Redesigning a nanobody against ribonuclease VapC

The target is ribonuclease VapC from Actinomycetes: MKVSAPRVYFDTSVFVAIMLGPEAADHEAALTAVSAAQQGHTTGVASALVVAEVVGAPALRAPQGVPQAEALRRVQKAIEYFQRADLLYVEAGRQEGVRAAEIARDFNMKGADALHVALAEAARCATLFSLDNDHLKIGESIPGLHIQRPSGHAQVGIDLGDE

The starting binder is a 122-residue nanobody: EVQLQASGGGFVQPGGSLRLSCAASGATSSNKASGWFRQAPGKEREFVSAIRNADGSKHYYADSVKGRFTISRDNSKNTVYLQMNSLRAEDTATYYCAWFPGRVLYESDIYWGQGTQVTVSS

Predicted complex (target, then binder):
């Protein structure tokens, strides 16, 4: 049988850490995880929600002490990155929205944060990478999905599929 | 905790054959995979082959070994075998027996046995 790369959903916070540069906390670990997907050790998964939230993040579009022209350049680079990125995009429909509502209720989080979890689940991701503590508190509580920080360790990336 | 004992490595000429064994003891689960990784000097450890523990009907091979290597299992002995035929110099590596869930991200998610050396040289 064919061996494939496991699917990994990248939350908005991961891309923001990369785009803010090396002085951002978790930048190196986030960059390592996204680079592993580019190298084919994992299949990188995202959603239109991630794209919109990265561009809309205050840390990127309105950072303290950064000239407006520089902030706009960073936002434009983010848009261009997502236009070219080799990511598998998962779409949100009603079923994913209802599931997100259940997750938001059960784990006490904002609806948008819960939608990322629901989308990772719908895409059958092995892992959701996030820097958001509301995500991280779920851990392994959702069967088949491990929600965790990127660690910076090299990734093996083996998916044998379903039994 | 599971403990893995690998054996059967050795020195062989190109075109030869070897059979590796991996005996497991301790806690085992039918919903995990048993298999083999290998590491040549200066290279990253790579997947070679796996068999699922459920019914043993699902066999997995890296493209580089497909058609030459055969994985099998003896449930009565809790032992996994790797029959390596038509060996090539590039198969030279330390072979590691492994027990792991069907989806792995990091090496720390894998239970490793000790390595056994396979050397293919004329």
């Amino acid at each position: 049988m064919k061996v494939s790369a496991p699917r990994v959903y990248f939350d908005t916070s991961v891309f923001v850490a990369i785009m803010l540069g090396p002085e951002a906390a978790d930048h190196e670990a986030a960059l390592t995880a996204v680079s592993a997907a580019q190298q084919g050790h994992t299949t990188g998964v995202a959603s239109a929600l991630v794209v919109a939230e990265v561009v809309g993040a205050p840390a990127l579009r309105a950072p303290q002490g950064v000239p407006q022209a520089e902030a706009l350049r960073r936002v434009q680079k983010a848009i261009e990155y997502f236009q070219r990125a080799d990511l598998l995009y998962v779409e949100a429909g009603r079923q994913e929205g209802v599931r997100a509502a259940e997750i938001a209720r059960d784990f006490n989080m904002k609806g948008a944060d819960a939608l990322h979890v629901a989308l990772a689940e719908a895409a059958r991701c092995a892992t959701l990478f996030s820097l958001d503590n509301d995500h991280l508190k779920i851990g392994e509580s959702i069967p088949g999905l491990h929600i965790q920080r990127p660690s910076g360790h090299a990734q093996v990336g083996i998916d044998l599929g379903d039994e | 905790e599971v403990q893995l004992q690998a054996s059967g490595g050795g020195f062989v000429q190109p075109g030869g054959s070897l059979r590796l064994s991996c005996a497991a003891s301790g806690a085992t689960s039918s919903n995990k995979a048993s298999g083999w990784f290998r590491q040549a000097p200066g290279k990253e450890r790579e997947f070679v082959s796996a068999i699922r523990n459920a019914d043993g009907s699902k066999h997995y091979y890296a493209d580089s070994v497909k058609g030459r290597f055969t994985i099998s299992r003896d449930n009565s002995k809790n032992t996994v075998y790797l029959q390596m035929n038509s060996l090539r110099a590039e198969d030279t590596a330390t072979y590691y027996c492994a027990w792991f869930p069907g989806r792995v991200l990091y090496e720390s998610d894998i239970y490793w046995g000790q390595g056994t050396q396979v050397t293919v040289s004329s």

The site centres on the target's C-terminal tail, where hydrophobic V156, I158 and L160 lead into a stretch rich in acids. The nanobody's CDR3 loop pairs with this tail backbone to backbone and also reaches target strand residues T127 and F129. Its framework and CDR2 meet both the tail and the target's N-terminal M1 and V3.

Residues are numbered sequentially along each chain, without an antibody numbering scheme. All structures and binding changes here are computational predictions, not observations. Each variant is made from, and compared with, the best design so far, called the template.

1. G102->L, in CDR3, is predicted to bind more tightly. Glycine offers only a backbone hydrogen bond to target L160. Leucine keeps that bond and lays its side chain against target L160 and E163, while binder K32 gains a salt bridge to E163 and the CDR2 hydrogen bonds rearrange. Covering the hydrophobic L160 is a likely source of the gain. This variant becomes the template.

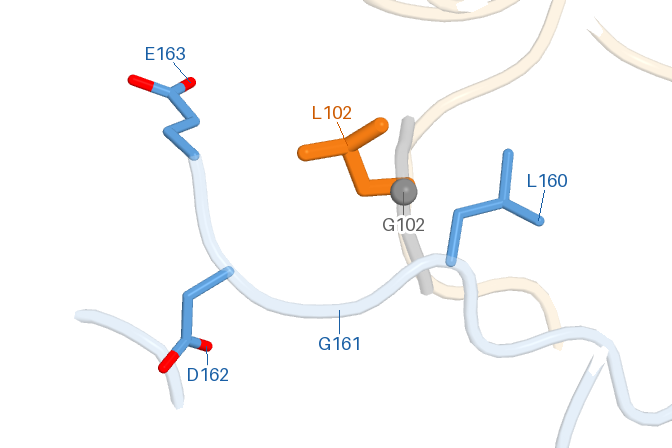
G102->L beside target L160 to E163, with the old side chain in gray, the new one in orange and target residues in blue. Here and below, any dashes link polar atoms that lie close in one sampled model; only those that persist from model to model count as bonds in the text.

2. R103->Y, in CDR3, is predicted to diminish binding sharply. Arginine forms salt bridges with target D159 and D162 and a hydrogen bond to the backbone of target G144. Tyrosine still rests against the target's A126 and D159, and adds G161, but loses those polar links. This acidic stretch appears to favor a positive charge, and R103 stays.

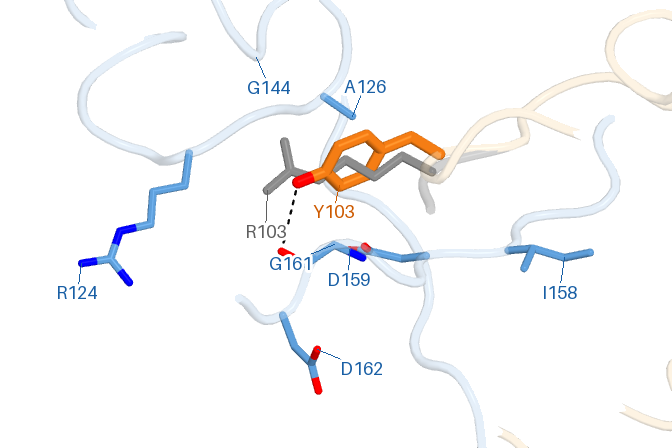
R103->Y with target A126, G144, D159, G161 and D162.

3. With R52->E, in CDR2, the modelled interaction gets much weaker. Arginine donates hydrogen bonds to the backbone of target L160 and D162, whereas glutamate finds no lasting partner. Binder K32 and L102 also lose interactions with target E163. Losing the arginine probably loosens the end of the tail, and charge repulsion may add to the cost. The template is unchanged.

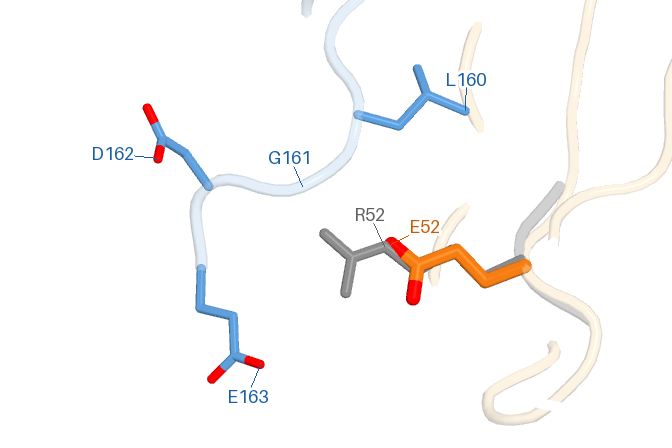
R52->E near target L160, G161, D162 and E163.

4. K32->E in CDR1, together with L105->K in CDR3, is predicted to be highly damaging. In the template, K32 pairs with target E163 and L105 nestles against target T127 and F129. The variant cannot be placed reliably on the target, so its contacts are unknown. An acid facing an acid and a charge in a hydrophobic spot are both plausible problems, but their effects cannot be separated. Neither is kept.

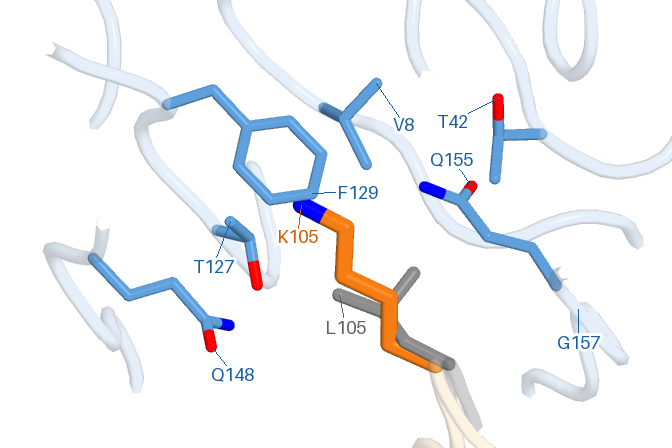
L105->K, with the variant overlaid on the earlier design's pose, near target V8, T42, T127 and F129.

5. A33->H, in CDR1, is predicted to bind more weakly. Alanine only grazes target L160, and histidine makes fuller contact with it. However, binder R52 loses its hydrogen bonds to the tail backbone, and binder K32 loses its salt bridge. The larger ring may crowd the tail away from neighbouring partners, so a gain at one position can cost more elsewhere. Alanine stays.

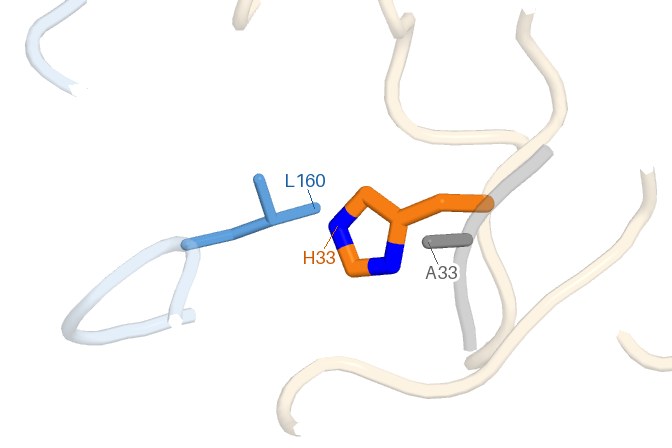
A33->H next to target L160.

6. Combining R52->N in CDR2 with V104->A in CDR3 is predicted to destabilize the complex greatly. Asparagine makes no stable target contact, presumably being too short to reach the backbone of L160 and D162 as arginine does. Alanine preserves valine's backbone bond to target I158. New tail contacts from binder K58 and F100 do not compensate. This pair alone cannot show which replacement costs more, and both are dropped.

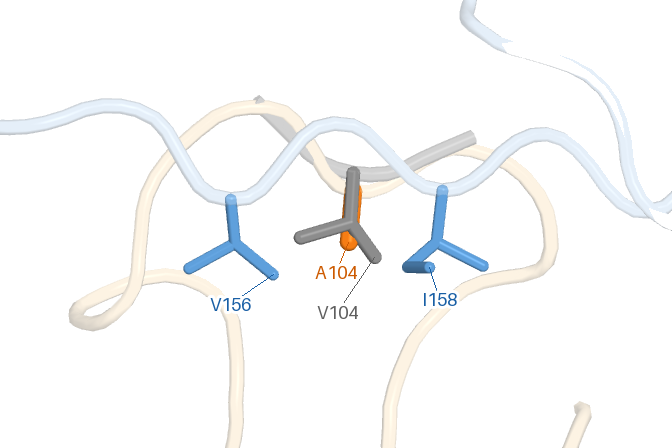
V104->A, from the double replacement, with target V156 and I158.

7. V104->A on its own is predicted to diminish binding. The backbone bond to target I158 survives, binder L105 gains one to target G157, and binder R103 loses its bond to target G144. These shifts do not clearly explain the result. The drop is smaller than in variant 6, which suggests that R52->N carries a cost of its own there. Valine is retained.

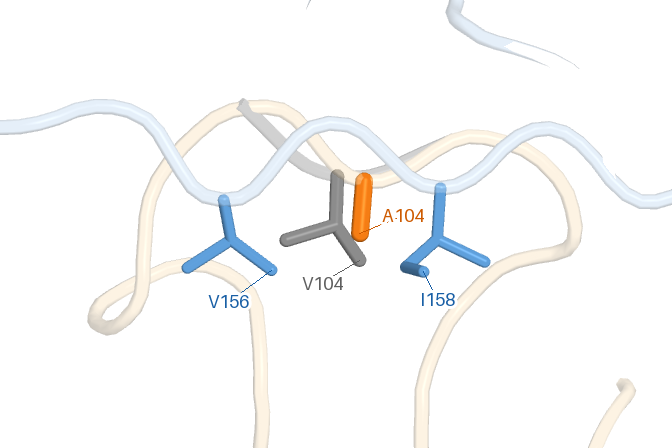
V104->A alone, with target V156 and I158.

8. R103->K and L105->I, both in CDR3, are together predicted to boost binding. Lysine keeps the salt bridge to target D162, though not arginine's bridge to D159 or its bond to G144. Isoleucine trades leucine's contacts with target T127 and F129 for P6, T42 and Q155, and its backbone now bonds to G157 as well as V156. Binder Y106 and E107 also gain hydrogen bonds to the target backbone. Closer pairing of loop and tail may explain the gain, though neither replacement can be credited alone. Both enter the template.

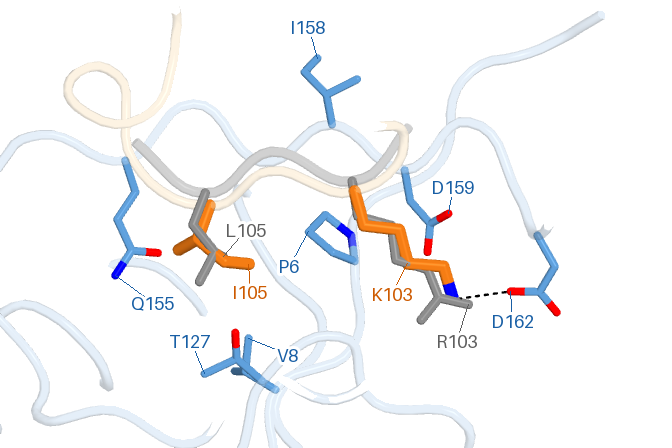
R103->K and L105->I among target P6, T127, Q155, D159 and D162.

9. The modelled interaction gets weaker with Y106->L, in CDR3. Tyrosine lies against target F129, S151, H153 and Q155 and forms a hydrogen bond to the S151 backbone. Leucine retains only the contact with Q155. Hydrophobic character alone seems a poor substitute for the reach of a ring tipped with a hydroxyl group. The template keeps tyrosine.

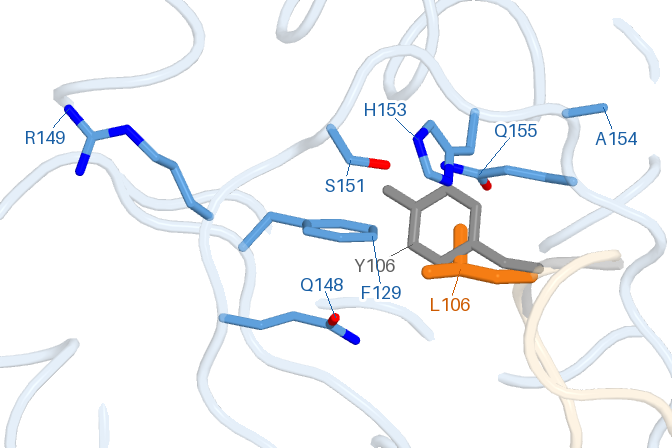
Y106->L with target F129, S151, H153 and Q155.

10. Y106->R, at the same position, is predicted to bind far more weakly. Arginine forms a hydrogen bond to target Q148 but gives up all of tyrosine's contacts, although binder I105 now reaches target F129. A long, flexible, charged side chain apparently cannot fill the space that the flat ring occupies. It is not adopted.

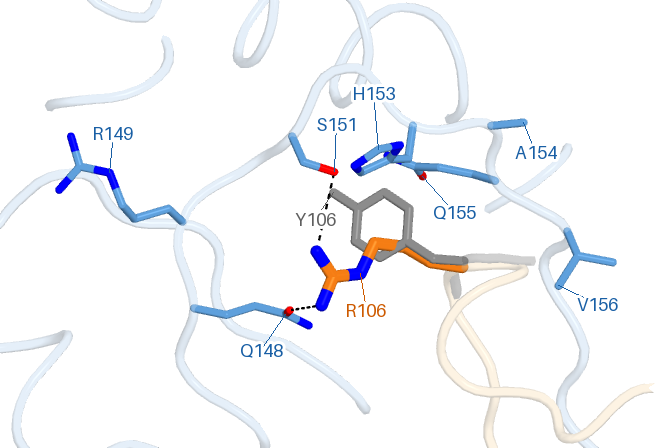
Y106->R with target Q148, S151, H153 and Q155.

11. K103->Y with S108->E, both in CDR3, is predicted to be very damaging. Glutamate turns serine's glancing contact with target H153 into a closer, hydrogen-bonded one. Tyrosine, however, forfeits lysine's salt bridge to target D162, and binder K32 and F47 lose contacts with the tail. The resemblance to variant 2 points toward the missing charge at 103, but S108->E is not tested separately. Neither is carried forward.

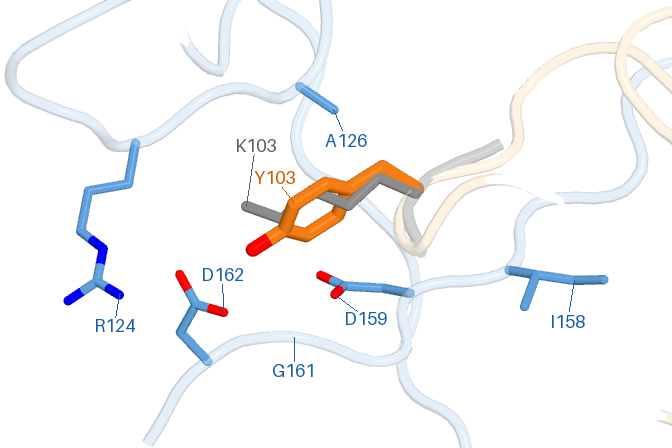
K103->Y near target A126, D159, G161 and D162.

12. L102->G, which restores the starting residue in CDR3, is predicted to destabilize the complex severely. Leucine leans on target L160 and E163, and without it no dependable binding arrangement emerges. Glycine removes that side chain and makes the loop more flexible, either of which could matter. The direction agrees with variant 1, and leucine stays.

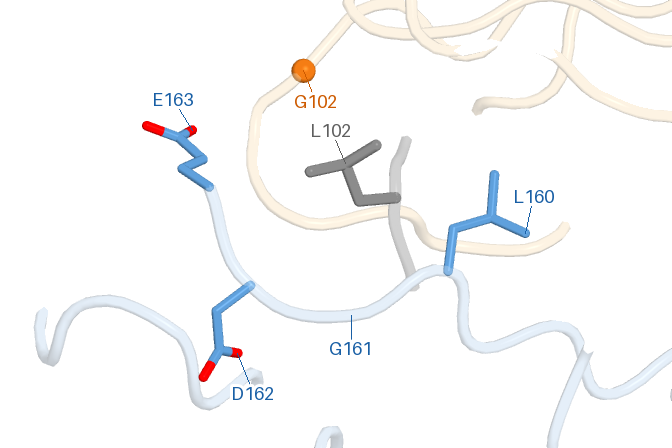
L102->G, with the variant overlaid on the earlier design's pose, beside target L160 to E163.

13. E107->A, in CDR3, is predicted to be tolerated, with binding about the same. Glutamate touches target A154 and shares a backbone hydrogen bond with it, while alanine only brushes target A154 and V156. The acidic side chain therefore seems to contribute little overall. With no clear gain, the template is left as it is.

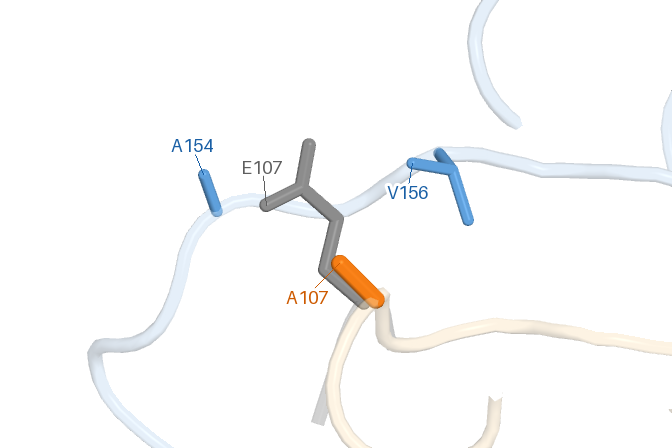
E107->A with target A154 and V156.

14. With V104->D, in CDR3, the modelled interaction gets far weaker. In this template, valine both pairs with the backbone of target I158 and sits against that residue. The aspartate variant has no trustworthy placement on the target. A likely reason is the cost of stripping water from a charge to put it in hydrophobic surroundings. Valine remains.

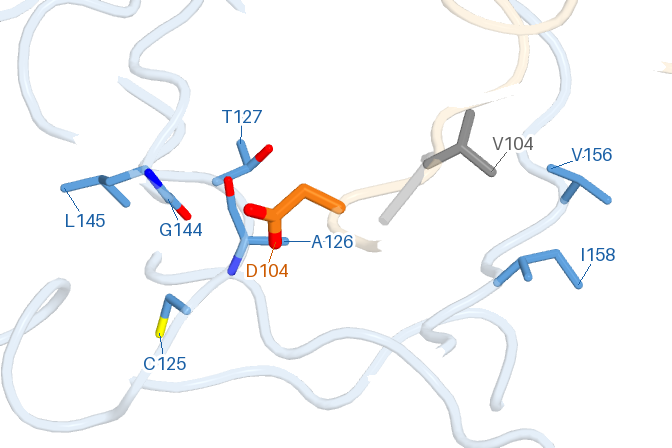
V104->D, with the variant overlaid on the earlier design's pose, near target A126, T127, V156 and I158.

15. Y106->E, in CDR3, is predicted to bind more weakly. Glutamate imitates part of tyrosine's role, hydrogen bonding to target S151 and touching H153 and Q155, but it misses F129. Extra contacts from binder I105 and S108 do not make up the difference. Like leucine, it stays against target Q155, which may be why both cost less than arginine. Tyrosine is kept.

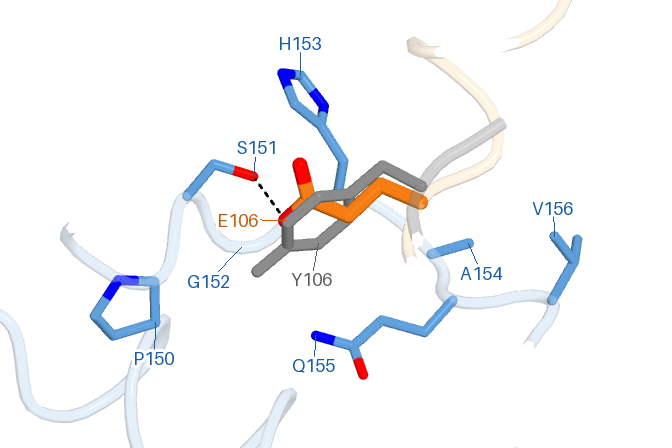
Y106->E with target S151, H153 and Q155.

16. K32->H, in CDR1, leaves predicted binding essentially unchanged. Lysine forms a salt bridge with target E163, while histidine has no persistent contact with the target. That bridge thus looks dispensable, perhaps because water competes well for charges at the very end of a chain. Its loss in earlier variants is unlikely to explain their results by itself. The template keeps K32.

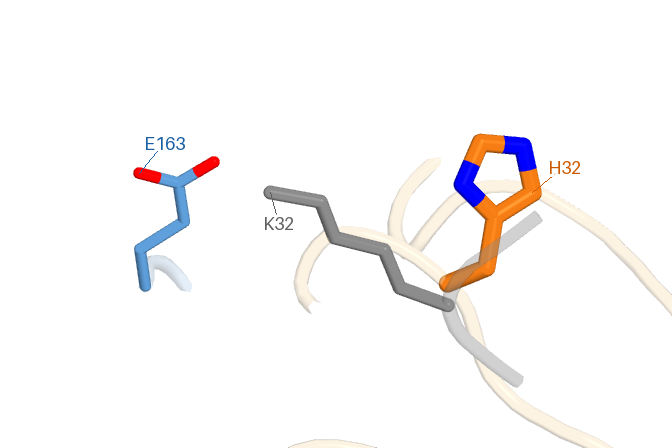
K32->H beside target E163.

17. E107->Y, in CDR3, is predicted to stabilize the complex. Glutamate's backbone bond to target A154 goes, but tyrosine spreads across target A154, Q155 and V156. Since alanine makes little difference here, the benefit probably comes from the surface the ring covers rather than from removing a negative charge. This variant becomes the template.

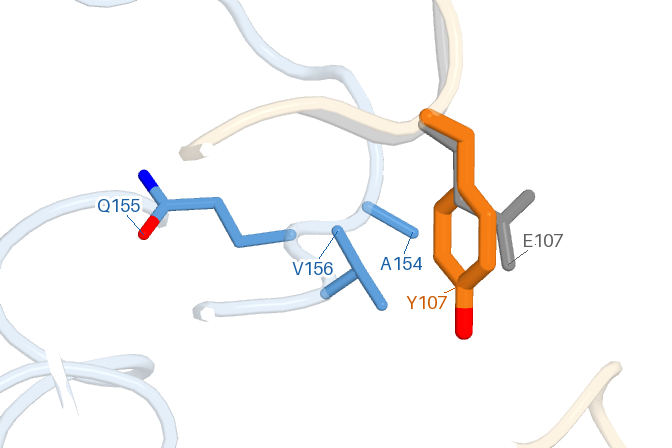
E107->Y with target A154, Q155 and V156.

18. Y106->R, now made beside the new Y107, is predicted to diminish binding greatly. As in variant 10, arginine exchanges tyrosine's contacts with target F129, S151, H153 and Q155 for a hydrogen bond to Q148. Binder K103, I105 and Y107 also lose interactions with the tail, suggesting that Y106 helps position the rest of the loop. The replacement is discarded.

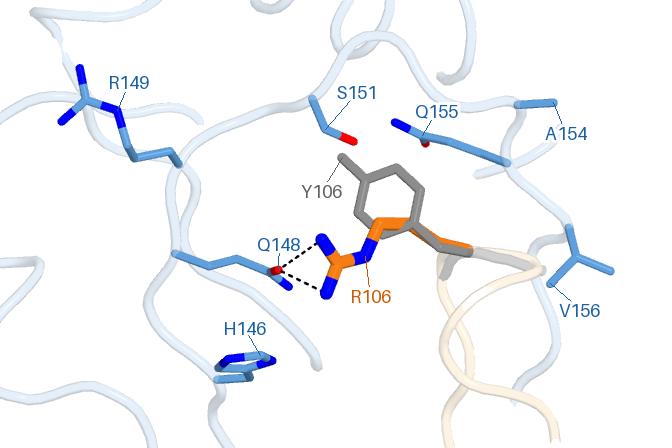
Y106->R in the Y107 template, with target Q148, S151 and Q155.

The best design overall is variant 17, which carries G102->L, R103->K, L105->I and E107->Y. It is predicted to bind far more tightly than the starting nanobody, and its interface is modelled with confidence.

Its sequence is: EVQLQASGGGFVQPGGSLRLSCAASGATSSNKASGWFRQAPGKEREFVSAIRNADGSKHYYADSVKGRFTISRDNSKNTVYLQMNSLRAEDTATYYCAWFPLKVIYYSDIYWGQGTQVTVSS

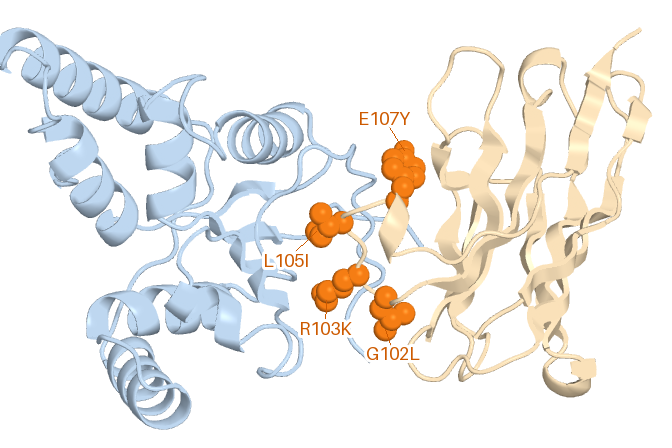
The whole final complex, with the target in pale blue, the binder in pale orange and side chains that differ from the start as orange spheres.

For this target, the predictions favor a CDR3 that pairs with the tail's backbone and matches its mix of hydrophobic and acidic residues. That means leucine at binder position 102 against target L160, a positive charge at 103 facing target D159 and D162, and valine at 104 beside target V156 and I158. Position 105 suits an aliphatic residue, with isoleucine favored in combination with K103. Tyrosine is preferred at 106, between target F129 and the tail, and at 107, along target A154 to V156.

Outside CDR3, the predictions favor arginine at binder position 52 to hold the tail's backbone, and alanine over the bulkier histidine at 33, while position 32 can do without its salt bridge. Framework F37, F47 and Y60 supply aromatic contacts to target V3, I158 and L160, though no variant tests them. The changes to avoid are trimming the side chain at 102 or 104, putting an acid at 52 or 104, exchanging the charge at 103 for tyrosine, and giving up the ring at 106, especially for arginine.